# Mutating a nanobody against ribosomal protein L7

The target is 50S ribosomal protein L7 from Ruminococcus: MRRWNMHYRQNWQGILSICRKAGKLAMGLEPTKDAMYCGTVSGVLVASDASAKTRKEAAFYCGQAQVPCLELAFTKADFAQMIGRGSGVLAICDDGFFRKMQLLAEQEKQEPRGEA

The starting binder is a nanobody: QVQLVESGGGLVQAGGSLRLSCAASGRTFSIKTLGWFRQAPGKEREIVGAIRWSRGITYYADSVRGRVTISRDYAQNTVYLQMNSLKPEDTAVYYCAAYLYGGSGGGDPQKGYEYWGQGTQVTVSS

Predicted complex (target, then binder):
């Protein structure tokens, strides 16, 4: 594993872990749907290896709730290693955590791979 | 702090309609989402639907979609739950609850709602 990939991954693992421990992470499509019904979702993360059906359903619920849907480079296995459960969809139920995640995701697009 | 008072419950025949009201007072500018929940005898409390306080975006549980409408009167800080085509299965105590900005219970929907009304009984007879 390259060192620059570890820093980006470690930043994501850190914020996801804190979000989960704070009780603000819904893992999986059905828990995301339940949180959507309650109007508590700030945004949704989608794994890179989520099925086409899962992506379609996530996009539908995000559109209905008018919340952002972010597709990440992390697989379900990566999420399992970071937070103990591999899901194709994660709902972030906190405005502050999700804003930080959006900033993290934007920094990846603007920085070359291999930064250490 | 926020105070919530439900009203409009009562007895109605199956197929009928009923409108519940939730009057909010206190620090209402702090409300992010106002939700309607219900609890039938012997069952766990469940979400019916919710409305984003400032944006008016509504969310509905699948079990009631198409039969209920949530709306808000911004001038009176009141939210309504219009229920149509009522069934005996809709018999429950209905609660309104407030989820505030900065609330702590994000991923567990009911734990995130910090303020609750006293409830209003809806009974649907066959």
């Amino acid at each position: 594993m390259r060192r620059w990939n570890m820093h980006y991954r470690q930043n994501w693992q850190g914020i996801l872990s804190i979000c989960r421990k704070a009780g603000k992470l819904a893992m999986g499509l059905e828990p995301t749907k339940d949180a959507m019904y309650c109007g508590t979702v700030s945004g949704v993360l989608v794994a890179s290896d989520a099925s086409a059906k899962t992506r379609k359903e996530a996009a539908f619920y995000c559109g209905q709730a008018q919340v952002p849907c972010l597709e990440l480079a992390f697989t379900k296995a990566d999420f399992a290693q970071m937070i103990g459960r591999g899901s194709g969809v994660l709902a972030i139920c906190d405005d502050g955590f999700f804003r930080k995640m959006q900033l993290l995701a934007e920094q990846e697009k603007q920085e070359p791979r291999g930064e250490a | 702090q926020v105070q919530l008072v439900e009203s409009g419950g009562g007895l109605v025949q199956a197929g009928g309609s009923l409108r519940l009201s939730c009057a909010a007072s206190g620090r209402t500018f702090s409300i992010k989402t106002l939700g309607w929940f219900r609890q039938a005898p012997g069952k766990e409390r469940e979400i019916v639907g919710a409305i984003r306080w400032s944006r008016g975006i509504t969310y509905y549980a699948d079990s009631v979609r198409g039969r209920v409408t949530i709306s808000r009167d911004y001038a009176q800080n009141t939210v309504y739950l219009q229920m149509n085509s009522l069934k005996p299965e809709d018999t429950a105590v209905y609660y309104c609850a407030a989820y505030l900005y900065g609330g702590s219970g994000g991923g567990d929907p009911q734990k995130g709602y910090e303020y609750w009304g006293q409830g209003t009984q809806v009974t649907v007879s066959s």

The site centres on the target's helical stretch K33 to C38 and the following loop, G39 and T40. Target A65 and Q66 lie on one flank, G23 and K24 on the other. Both chains are numbered sequentially, without an antibody scheme. All structures and outcomes are computed rather than measured, with each effect drawn from a comparison of predicted interfaces. Every candidate is made from the best design so far, the parent.

1. What does R52Y+Y99F+Y113L do to the binder's CDR2 and CDR3 loops? It ranks worse. In the parent, R52 grazes target G39, Y99 rests on target T40, and Y113 both packs on target C38 and hydrogen-bonds to its backbone. Leucine's side chain cannot make that bond, but the candidate has no reliable modelled placement, so the cause stays open.

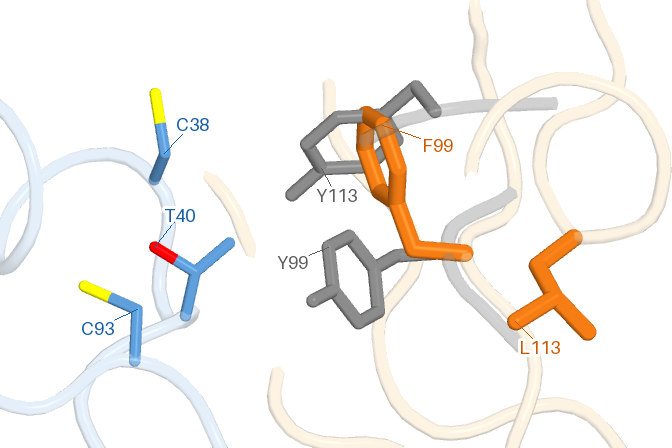
Y99F and Y113L overlaid on the parent's pose near target C38, T40 and C93, with old side chains gray, new ones orange and target residues blue. Here and below, any dashes link polar atoms that lie close in one sampled model; the text follows the consensus of the predictions, so the two can differ.

2. How does Y59L in CDR2 fare? It brings a large predicted gain and becomes the parent. Tyrosine spreads over target M36, Y37, G39 and A65, whereas leucine keeps only A65. Elsewhere, binder T33 and F37 gain packing on target G39 and C38, respectively, and the backbone of binder G106 hydrogen-bonds to target T40. The smaller side chain may let the surfaces settle closer.

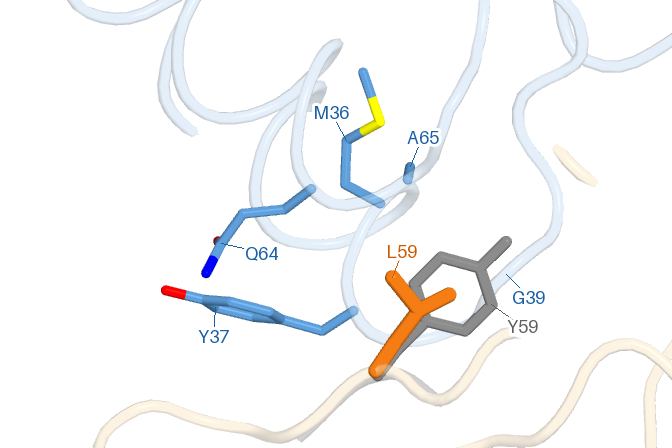
Y59L beside target M36, Y37, G39 and A65.

3. What happens with R52Q+I57D+L59P, all in CDR2? Predicted affinity decreases sharply. Position 52 remains marginal and proline still meets target A65, but aspartate gives up isoleucine's packing on target Q66. CDR3 also loses backbone hydrogen bonds to target G23 and T40. The new charge or proline's backbone constraints could be responsible, though neither is tested alone.

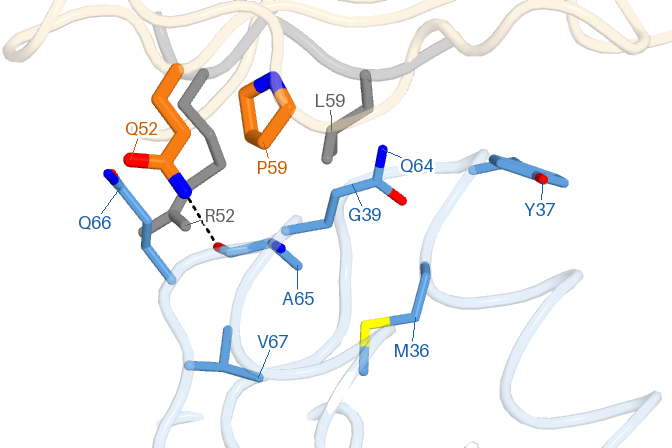
L59P and R52Q with target M36, Y37, G39 and A65.

4. Does adding a methyl group to CDR3 with G106A matter? Yes, this candidate ranks better and is carried forward. Glycine's backbone hydrogen bonds to target G23 and T40 give way to alanine packing on target C93, and the binder shifts. Its T33 moves from target G39 to C38, its I57 gains target A65, and its K32 loses a salt bridge to target D95. The new fit apparently outweighs the lost polar contacts.

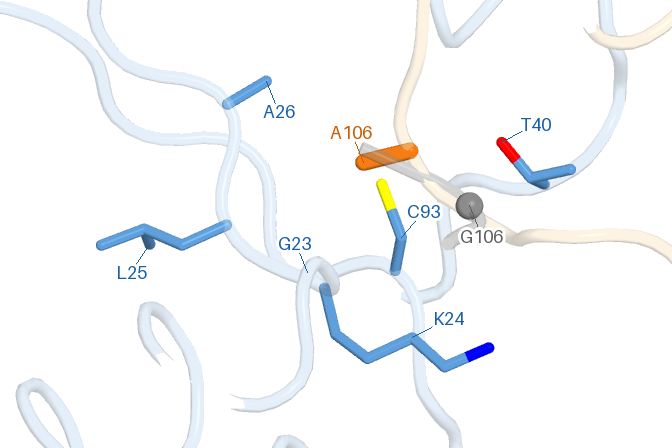
G106A among target G23, T40 and C93.

5. And G107I, next door? This is expected to be a much weaker binder. Glycine only brushes target D34, A35 and C38, while isoleucine lies against target G23, and binder L59 loses its contact with target Y61. A branched residue may restrict the loop here, but the contacts do not clearly explain so large a drop.

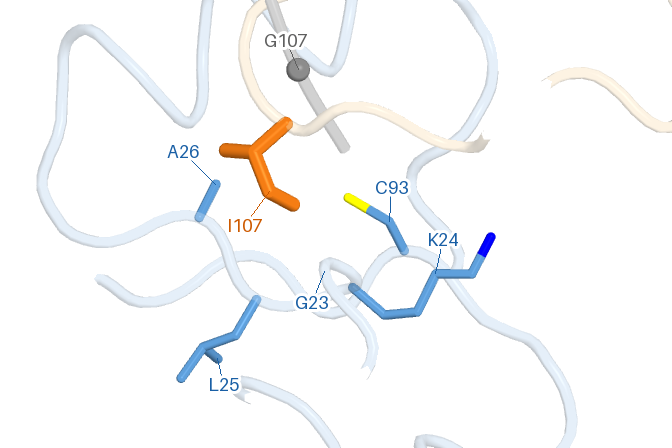
G107I near target G23, K24, A26 and C93.

6. What if T33S removes a methyl group from CDR1? Predicted affinity is far lower. Threonine packs against target C38 and hydrogen-bonds to its backbone, whereas serine hardly reaches the surface despite keeping a hydroxyl. Binder D62 also loses its salt bridge to target K33, and L59 parts from target Y61. The methyl probably helps hold the hydroxyl in place.

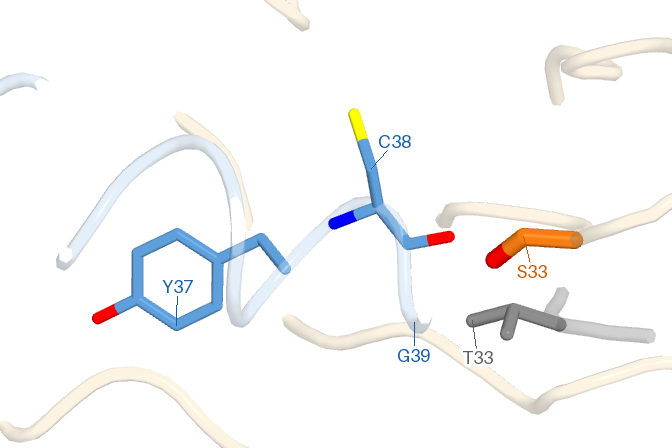
T33S beside target Y37, C38 and G39.

7. How about T33V, which keeps threonine's shape without its hydroxyl? The result is a large predicted loss. Valine sits on target G39 and cannot make the hydrogen bond to C38. Binder P109 gains target A35, while L59 again leaves target Y61. Together, serine and valine suggest that this position needs both the hydroxyl and the methyl.

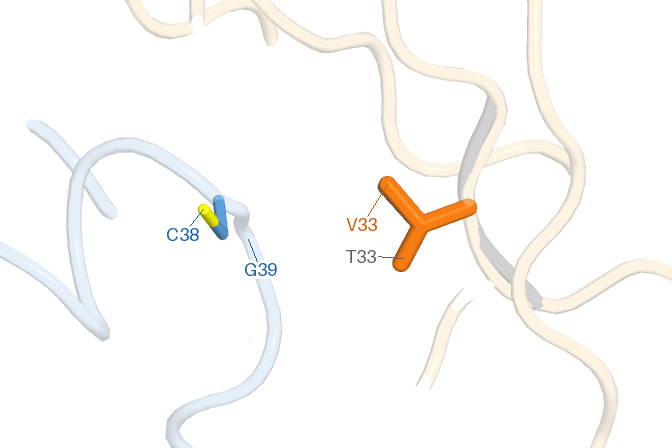
T33V near target C38 and G39, with the parent overlaid on the new pose.

8. What does Y99F do alone? Predicted affinity is essentially unchanged, and the parent keeps its tyrosine. Either ring packs against target C38 and T40, so the hydroxyl seems dispensable. This hints that the first candidate suffers from its other mutations, although its parent differs.

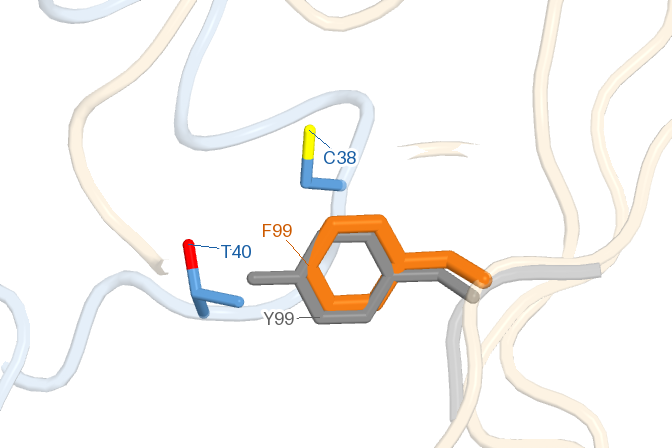
Y99F against target C38 and T40.

9. Where does T33L+A50W+Y99M land? It ranks far worse. The mutations remove the hydroxyl bonded to target C38, put a bulky ring where alanine meets target Y37, and replace the ring on target C38 and T40. Any of these could hurt, and the modelled complex is too uncertain to show new contacts.

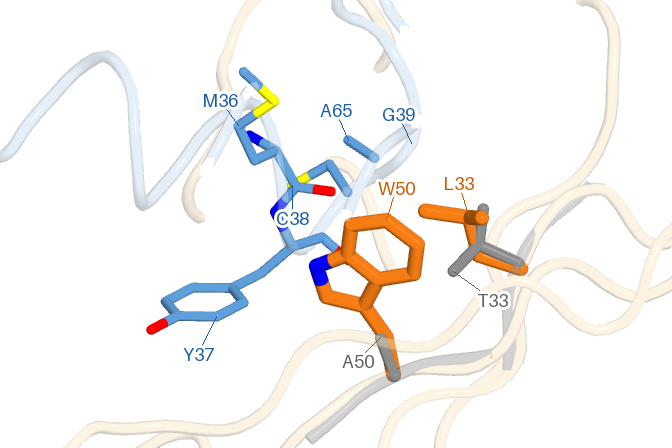
A50W and T33L overlaid on the parent's pose, near target Y37, C38 and G39.

10. Can leucine stand in for the ring, as Y99L? No, predicted affinity decreases steeply. Leucine retains the contact with target T40 but loses C38. A broad aromatic face seems able to span both, where a smaller hydrophobic group falls short.

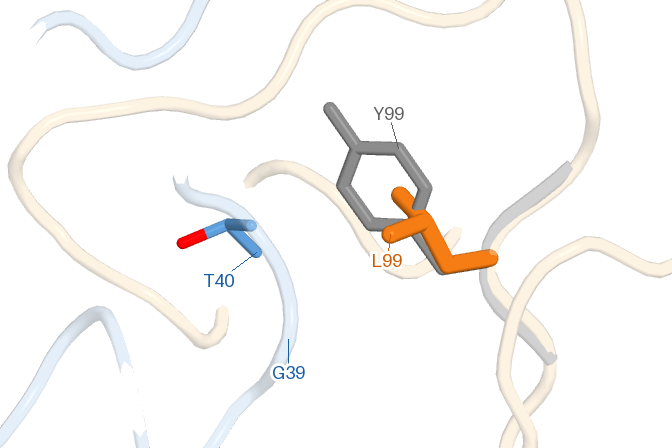
Y99L near target G39 and T40, with the parent overlaid on the new pose.

11. What follows from A50K in CDR2? A much weaker binder is expected. Alanine fits against target Y37, while the lysine variant cannot be placed with confidence. A long, charged side chain probably lacks room here, and crowding would also fit the earlier result with tryptophan.

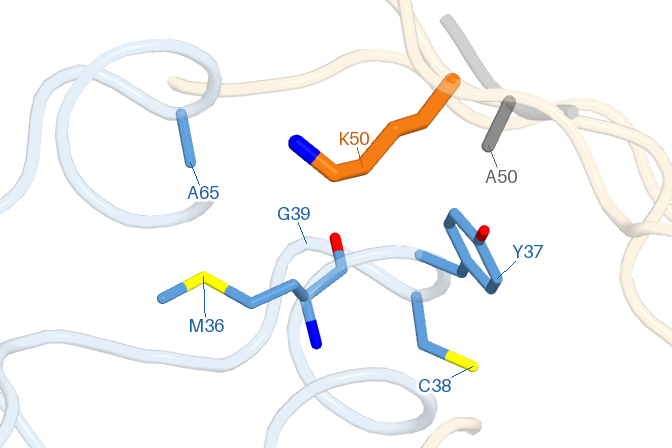
A50K beside target M36, Y37 and C38.

12. How does K32L+R52L+G107I, touching all three CDRs, compare? Predicted affinity is higher, making this the parent. Position 32 stays peripheral, but L52 packs on target G39, which arginine only skims. I107 now rests on target A26 and C93, rather than G23 as it does alone. The gain comes even though binder D108 nears the like-charged target D34 and L59 loses target Y61. The accompanying mutations may let isoleucine find a better hydrophobic seat, but credit belongs to the combination.

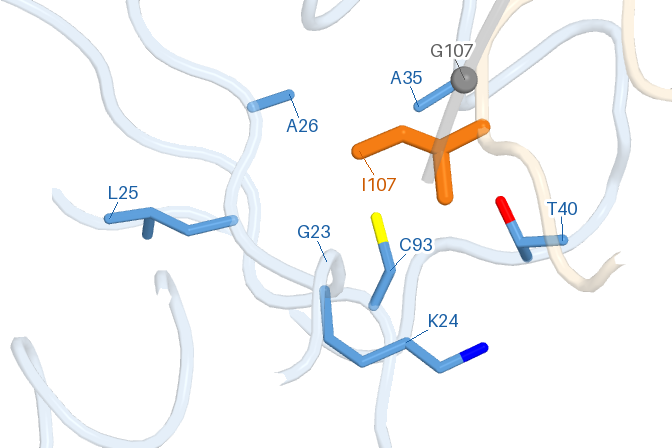
G107I among target G23, A26, T40 and C93.

13. What about R55K+I57T in CDR2? The pair gives a predicted loss. Like arginine, lysine makes only glancing contact with target Q66. Threonine keeps isoleucine's packing on target A65 but trades packing on Q66 for a hydrogen bond. That bond may not repay the cost of shedding water, though the two mutations are not separated.

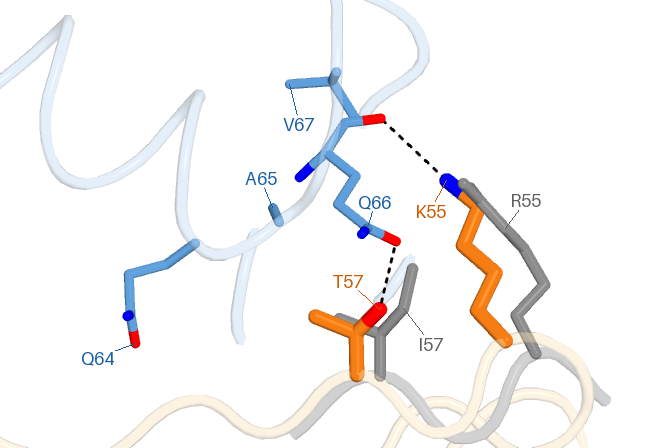
I57T and R55K beside target A65 and Q66.

14. Does the polar side chain of Y99Q suit the site? Apparently not, as it ranks worse. Glutamine loses tyrosine's packing on target T40 and scarcely reaches C38. A new backbone hydrogen bond between binder I107 and target A35 seems not to compensate, again pointing to the value of a ring.

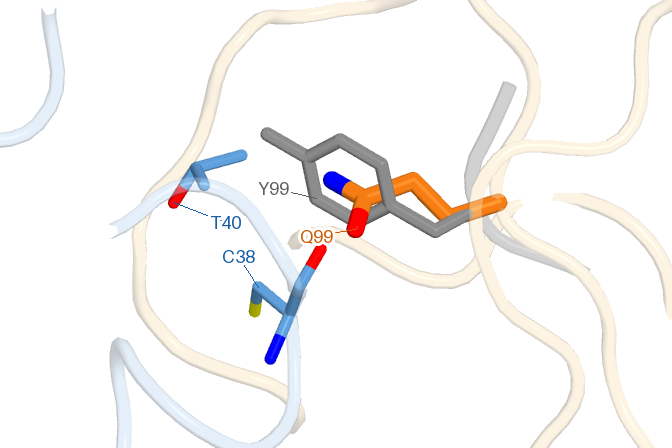
Y99Q with target C38 and T40.

15. What comes of L32K+L52Y? Predicted affinity increases, and both mutations are kept. The restored lysine at 32, like leucine, lies at the fringe of target G39 and T40. Y52 keeps leucine's packing on target G39, adds A65 and hydrogen-bonds to the backbone of target M36. These contacts make tyrosine the likelier contributor, although it is not tested alone.

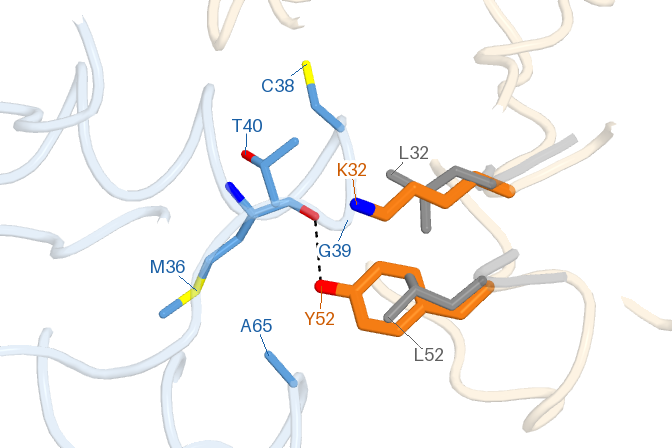
L52Y and L32K with target M36, G39, T40 and A65.

The best design is candidate 15, which carries R52Y+Y59L+G106A+G107I and ranks far better than the start: QVQLVESGGGLVQAGGSLRLSCAASGRTFSIKTLGWFRQAPGKEREIVGAIYWSRGITLYADSVRGRVTISRDYAQNTVYLQMNSLKPEDTAVYYCAAYLYGGSGAIDPQKGYEYWGQGTQVTVSS

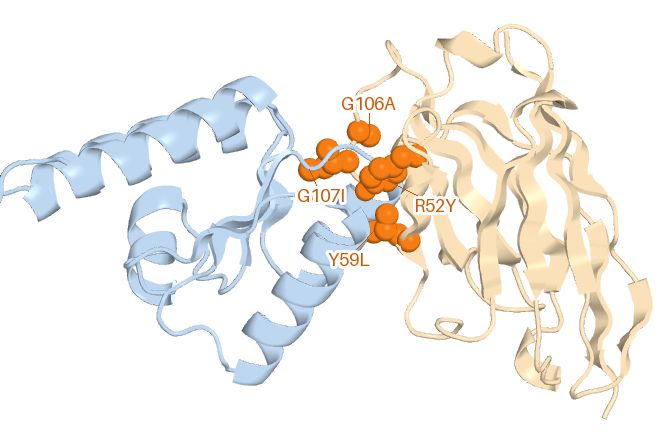
The final complex, with the target pale blue, the binder pale orange and side chains that differ from the start as orange spheres.

The predictions favor a binder that surrounds target M36 to T40 with close packing and offers hydroxyl groups to its backbone. In the confidently modelled final interface, binder T33, Y52 and Y113 hydrogen-bond to the backbone of target C38, M36 and Y37, respectively. Position 33 does best as threonine, 50 as a small alanine and 99 as an aromatic ring.

Around this core, the predictions favor aliphatic side chains: binder I57 and L59 by target A65, alanine at 106, and I107 against target A26 and C93. That isoleucine appears in improved designs only when R52 is also replaced. Binder D62 adds a salt bridge to target K33. The predictions argue against bulk or charge at 50, removing either of threonine's groups at 33, and losing the ring at 99. They also caution against judging a mutation in only one background.